Researcher: The binder covers a mostly helical surface, mixing charged and hydrophobic side chains, on a winged helix-turn-helix transcriptional regulator from Phreatobacter aquaticus.

The target is: MIMVTPSRKPRVAADAKDGAETLDFGMLPGLVGYVLRRAQLRVFEDFIRSFEPLALRPAQFSALLLIEANPGRSQREIAAGLGIQRPNFVAMMDEFEARGLARRTRSEVDRRSHALMLTPAGTDLLVRAKAVVAEHEARATAGLSEPDRLRLLALLKAM

The starting minibinder, our first parent sequence, is: MKKEEFIEELKEYLGERYAEDNEEFRIFMYLAKFFVPNVKYVKNEEQMRRYVNEAIEELMKYAPGIELTDEDIEFIKERLEKVIEEEMKQ

In silico complex, binder last:
Amino acid sequence: MIMVTPSRKPRVAADAKDGAETLDFGMLPGLVGYVLRRAQLRVFEDFIRSFEPLALRPAQFSALLLIEANPGRSQREIAAGLGIQRPNFVAMMDEFEARGLARRTRSEVDRRSHALMLTPAGTDLLVRAKAVVAEHEARATAGLSEPDRLRLLALLKAM
Amino acid sequence: MKKEEFIEELKEYLGERYAEDNEEFRIFMYLAKFFVPNVKYVKNEEQMRRYVNEAIEELMKYAPGIELTDEDIEFIKERLEKVIEEEMKQ
Repeated sequence: MIMVTPSRKPRVAADAKDGAETLDFGMLPGLVGYVLRRAQLRVFEDFIRSFEPLALRPAQFSALLLIEANPGRSQREIAAGLGIQRPNFVAMMDEFEARGLARRTRSEVDRRSHALMLTPAGTDLLVRAKAVVAEHEARATAGLSEPDRLRLLALLKAM
Repeated sequence: MKKEEFIEELKEYLGERYAEDNEEFRIFMYLAKFFVPNVKYVKNEEQMRRYVNEAIEELMKYAPGIELTDEDIEFIKERLEKVIEEEMKQ
């Protein structure tokens, strides 16, 4: 993967900082938002790649988690909780059903809606996905002691 | 169009604007790759429209630094639809 970055610092050698690219970045590297975005990109890239063996995207993992925790809820409710448009969540459910991971059954309370549940295969896949997340979290914070990791979480939540 | 051609065309198309070592562009391309194998689960036009719209929404949500114009969105939709249509001929 990726390693190449501007990386070593090829500054001038690579794509030189010709005029516009030799900018002094000033206060940006001292801003929490700037540093946080860079860290988020590194962490998220590893997260996405970690799921490749399971053929899951992060949005799908989140959806399966919410279905597992809220059995019987409608597509509208779960889509709202994920912050995605309902038709696009319906597309995600089409895939889950085709893969045998979740099912939609007609709701007894509102016959126009469907109650969502994981299948046993979906539950099993999610067990494996949670293990992948645990490994990813360990890699992402490998440079931090456990007290520092807990401190980081507390600081991020306070923001 | 073939699945590999979609990814290659998308990479070339956006590669005029984003370097391959741009971290967010790599995330964008990894996400796009995930949508290609699963086209086999799309069975009709209604599912195809939803699938393509889901892909655009997810790409924009998780790689927002790759700014897609309306023309870019149409480029991606048209090519992904062609991949799906080819798969549906099976």

How does it sit?

Modeller: Its second and third helices lie across that surface. Every structure we discuss is a computational estimate, as is every rise, fall or tie in binding.

Researcher: The first round edits the binder from E to W at position 54. E54 forms a salt bridge with target R57, hydrogen-bonds to N88 through backbone, and touches A91 and M92. What happens?

Modeller: Computed binding goes down sharply, and no reliable pose emerges. The large indole ring probably cannot fit among those residues.

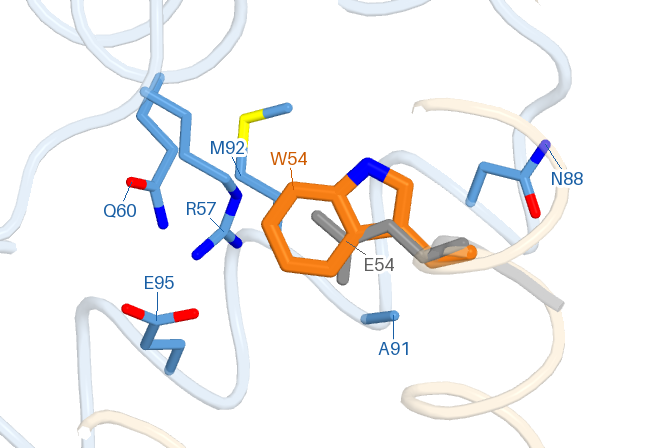
E to W at position 54 near target R57, N88, A91 and M92, with the old side chain gray, the new one orange and target residues blue. Throughout, dashed lines are the polar contacts of just the one model drawn; only those that persist from model to model count as bonds in the text.

Researcher: What about F to I at position 35, E to L at 57 and E to Q at 58? F35 and E58 meet target R57, the latter through a salt bridge, while binder E57 hydrogen-bonds to target Q85 and N88.

Modeller: Computed binding goes far down, with the placement uncertain. Lost polar pairings may contribute, but no single edit can be blamed.

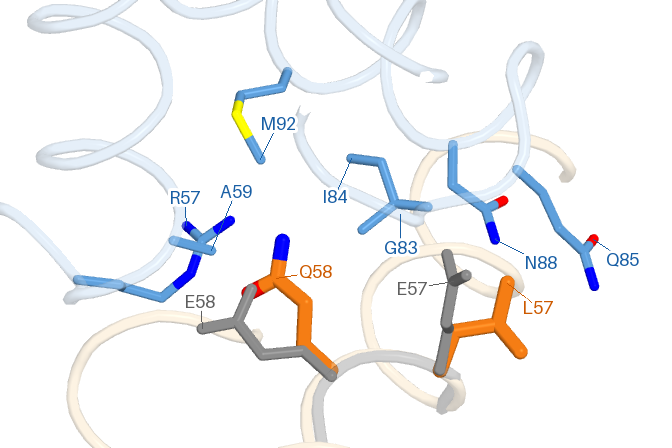
The edits at 57 and 58, overlaid on the parent's pose near target R57, Q85 and N88.

Researcher: And Y to F at position 62, which rests against target F44 and A59?

Modeller: Computed binding holds level. F62 keeps both contacts, suggesting that the hydroxyl adds little on this hydrophobic patch. The parent sequence stays.

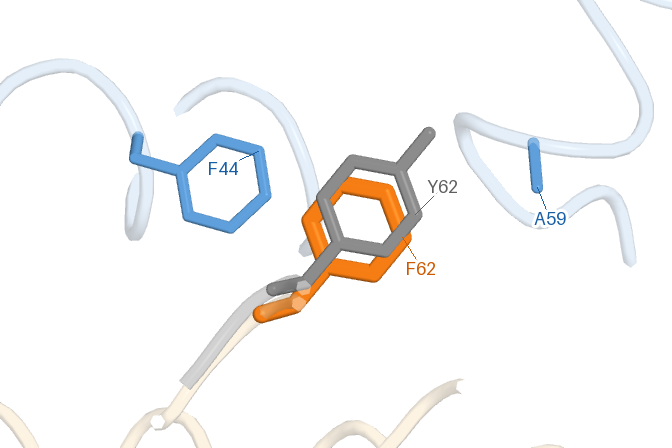
Y to F at position 62, beside target F44 and A59.

Researcher: Next is E to H at position 57. The glutamate touches target I84 and hydrogen-bonds to N88 and the Q85 backbone.

Modeller: Computed binding is about the same, so we keep E57. Histidine only leans on target N88, which makes those hydrogen bonds look dispensable.

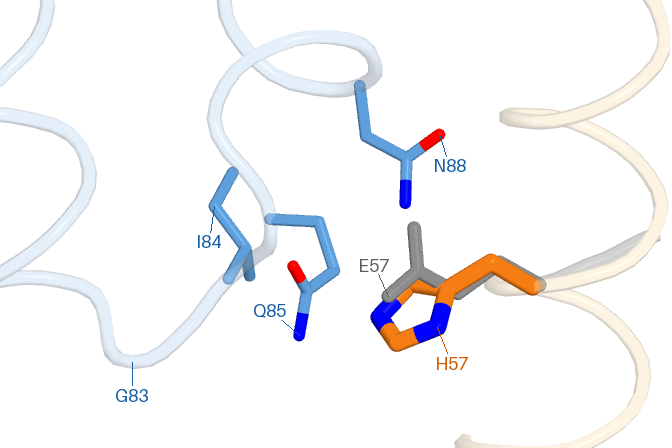
E to H at position 57, near target I84, Q85 and N88.

Researcher: Take R to Y at position 26, F to R at 35 and E to Y at 54. R26 pairs with target E45, and the other two meet target R57.

Modeller: Down goes computed binding, steeply, without a dependable pose. A lost salt bridge, repulsion from target R57 or crowding at binder position 54 could each contribute.

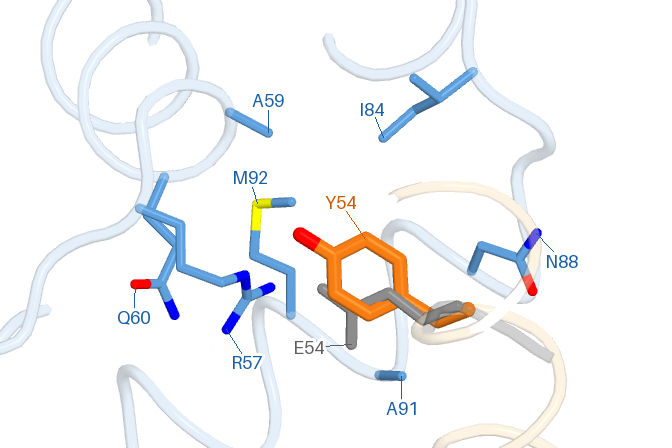
E to Y at position 54, overlaid on the parent's pose near target R57, N88 and M92.

Researcher: How about Q to K at position 47, which lies against target D94?

Modeller: Computed binding goes down heavily, and the binder has no clear placement. Lysine might seem a natural partner for aspartate, so the contacts leave this unexplained.

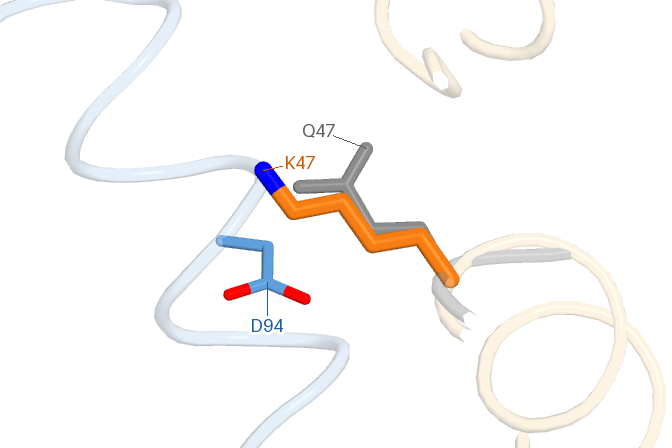
Q to K at position 47, overlaid on the parent's pose beside target D94.

Researcher: Now R to L at position 50, E to I at 54 and K to S at 61. R50 pairs with target D94, E54 with R57, and K61 hydrogen-bonds to the target's L82 backbone.

Modeller: Computed binding goes down, and the pose is doubtful. Those polar links along the third helix are removed together, so their separate worth is unknown.

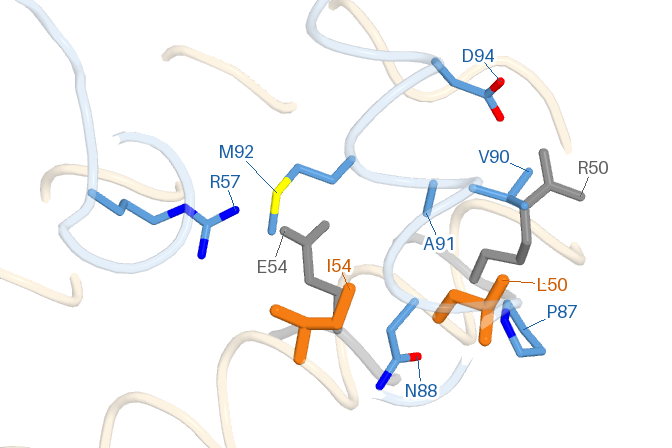
The edits at 50 and 54, near target R57, N88, A91 and D94.

Researcher: What of Y to Q at position 51, which only grazes target A91 and E95?

Modeller: By a wide margin, computed binding goes down, leaving no trustworthy pose. Such faint contacts don't explain it; perhaps a ring here supports the binder's own helices.

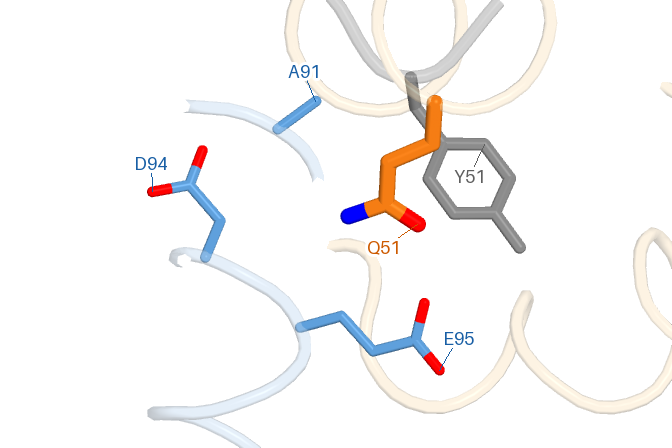
Y to Q at position 51, near target A91 and E95.

Researcher: Then comes E to R at position 23. The glutamate has a salt bridge to target R38.

Modeller: Computed binding goes up, and this becomes the parent sequence. R23 lies along target L41 and R42 and forms a salt bridge with E45. Its long chain probably helps by combining packing with a new charge partner.

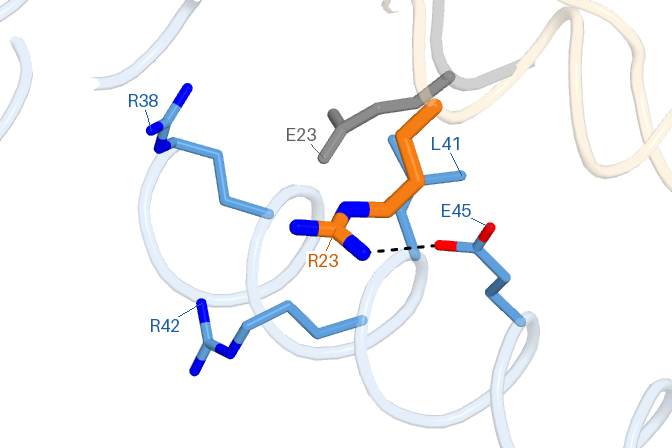
E to R at position 23, near target R38, L41, R42 and E45.

Researcher: Consider F to M at position 34, N to S at 38 and Y to H at 51. F34 touches target I48, F51, E52, L56 and R57, N38 hydrogen-bonds to E95, and binder Y51 skims A91 and E95.

Modeller: Together they make computed binding go up, and all three enter the parent sequence. M34 keeps target L56 and R57, S38 has no consistent partner, and H51 brushes A91. Binder E58 also gains contact with target A59. Smaller side chains may let the helices settle, though credit can't be divided.

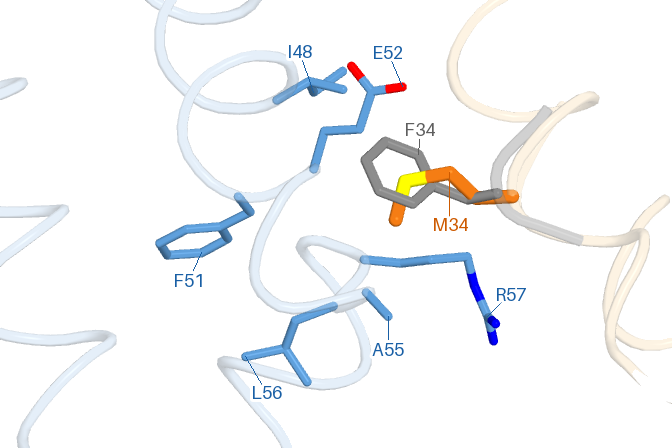
F to M at position 34, near target I48, F51, E52, L56 and R57.

Researcher: And N to Y at position 53, which hardly reaches target N88?

Modeller: Here computed binding goes down. The tyrosine makes just as little contact, and binder Y30 loses a hydrogen bond to target R49, but the contacts offer no clear cause.

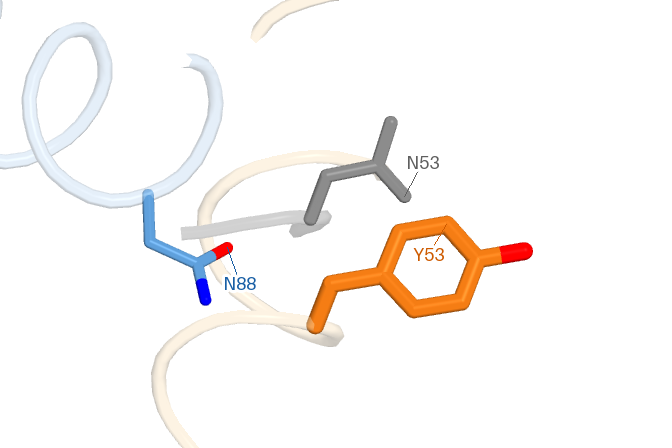
N to Y at position 53, near target N88.

Researcher: What does E to W at position 58 do? E58 pairs with target R57 and touches A59.

Modeller: It sends computed binding far down, with no convincing pose. Replacing a charge partner with a bulky ring probably both strands target R57 and crowds it.

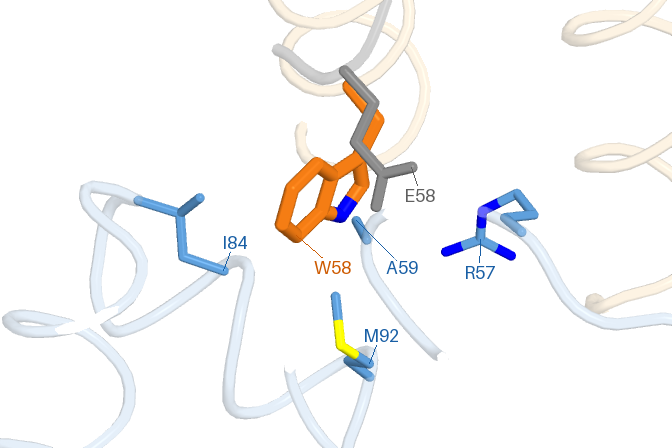
E to W at position 58, overlaid on the parent's pose near target R57 and A59.

Researcher: This round has Y to F at position 13, R to L at 23 and E to Y at 54. Y13 has no regular target contact, R23 pairs with target E45, and E54 with R57.

Modeller: Computed binding goes down. F13 stays clear, L23 still covers target L41, R42 and E45, and Y54 touches N88, A91 and M92. Both salt bridges vanish, and binder R26 sits near the like-charged target R49. Charge or bulk could be responsible.

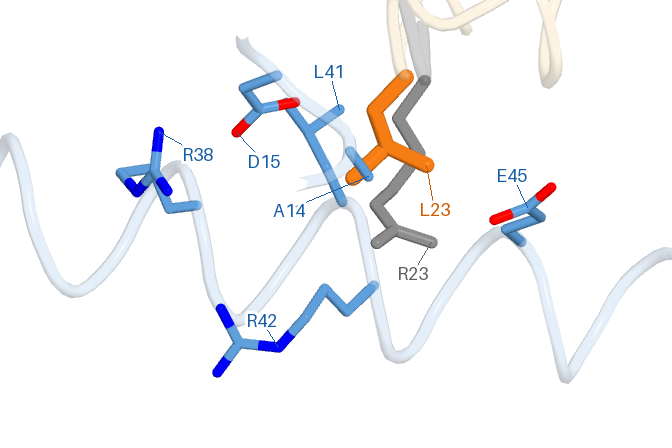
R to L at position 23, near target L41, R42 and E45.

Researcher: What about E to K at position 54, where the glutamate meets target R57, N88 and M92?

Modeller: Computed binding goes down a long way. K54 finds no lasting contact, and binder I27 loses target L41. A long, positive side chain is probably repelled by target R57.

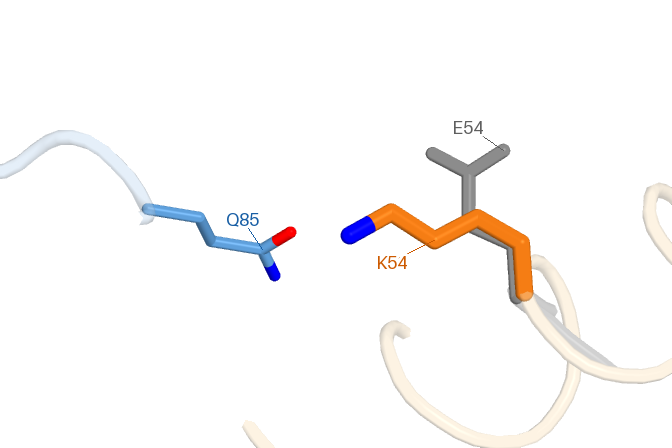
E to K at position 54, with the parent overlaid on the new pose and target Q85 drawn.

Researcher: Now M to E at position 34, E to R at 54 and Y to W at 62. M34 touches target L56 and R57, E54 pairs with R57, and Y62 covers F44 and A59.

Modeller: Computed binding goes down severely, and the pose is unresolved. R54 may be repelled as lysine seems to be, but a charge near target L56 or a larger ring near F44 could also hurt.

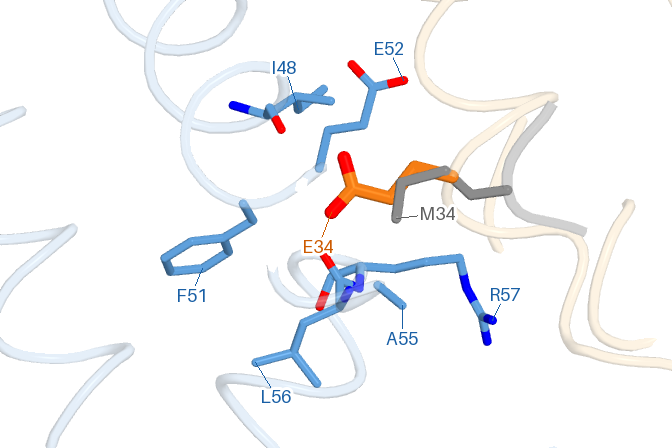
M to E at position 34, overlaid on the parent's pose near target L56 and R57.

Researcher: And Y to F at position 41, against target E95 and A98?

Modeller: Computed binding is essentially unchanged, and Y41 stays. Phenylalanine keeps both contacts and adds target R99, so the ring seems sufficient.

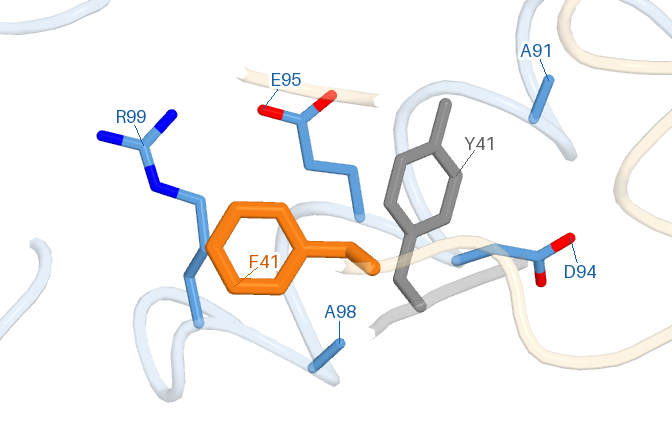
Y to F at position 41, near target E95, A98 and R99.

Researcher: How does I to L at position 27 fare? I27 nestles among target L41, F44, E45 and I48.

Modeller: Computed binding goes down. Leucine retains only target F44 and I48, and binder R23 and R26 lose packing against E45. The two isomers branch differently, and isoleucine's shape apparently fits this patch better.

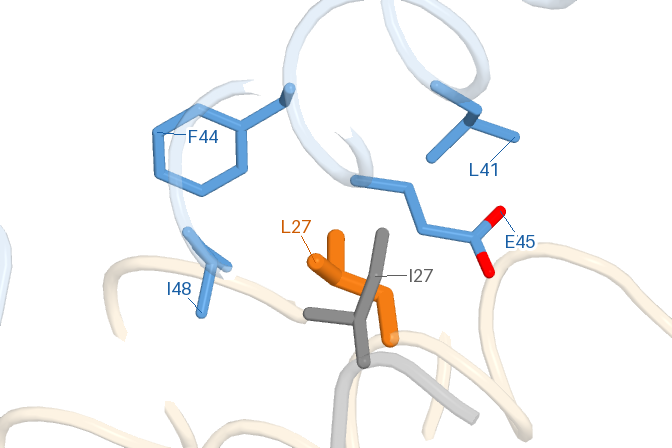
I to L at position 27, among target L41, F44, E45 and I48.

Researcher: Take E to N at position 54. Again, the glutamate pairs with target R57 and meets N88 and M92.

Modeller: Computed binding goes up, giving a new parent sequence. N54 sits against target N88 and A91 without the salt bridge. Binder Y30 trades its hydrogen bond to target R49 for one to E52, while Q47 gains D94 and R50 gains A91. A compact, neutral residue may seat the helix better, with binder E58 still serving target R57.

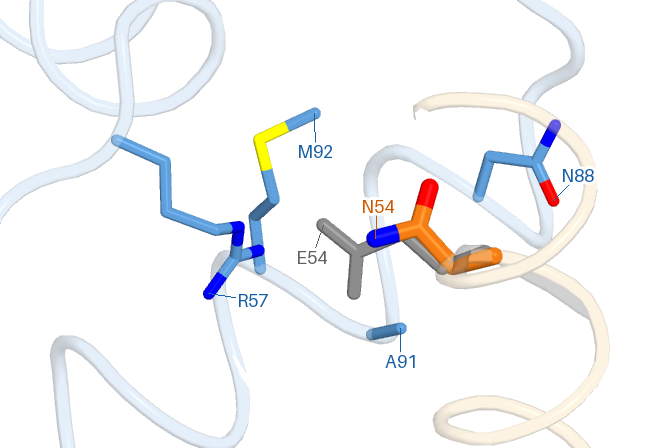
E to N at position 54, near target R57, N88, A91 and M92.

Researcher: Which design comes out best overall?

Modeller: That one, carrying R23, M34, S38, H51 and N54. Its computed binding is far above the start's, and its interface is confidently predicted.

Its sequence is: MKKEEFIEELKEYLGERYAEDNREFRIFMYLAKMFVPSVKYVKNEEQMRRHVNNAIEELMKYAPGIELTDEDIEFIKERLEKVIEEEMKQ

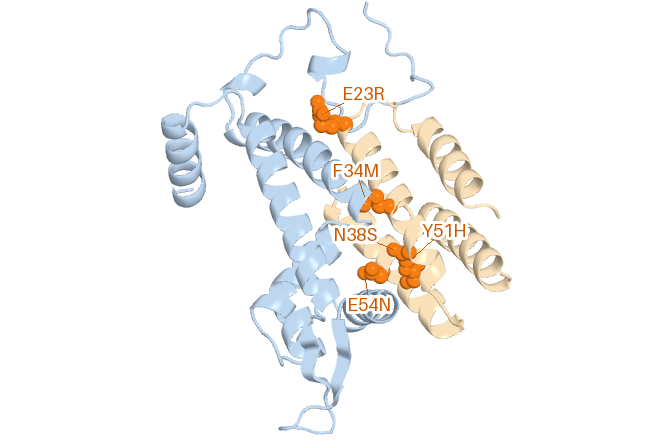
The final complex, with the target pale blue, the binder pale orange and side chains that differ from the start as orange spheres.

Researcher: So what does this target want from a binder?

Modeller: The predictions favor hydrophobic packing framed by matched charges. Binder I27 fills the patch around target L41, F44 and I48, with Y30 and M34 extending the cover toward L56. Rings at binder positions 41 and 62 work with or without a hydroxyl. Arginines at 23 and 26 pair with target E45, E24 with target R37, R50 with target D94, and E58 with target R57. Binder position 54 does best with small, neutral, polar asparagine, while 57 tolerates histidine.

On the binder, the predictions argue against bulk or positive charge at 54, tryptophan at 58, leucine at 27, lysine at 47, glutamine at 51 and tyrosine at 53.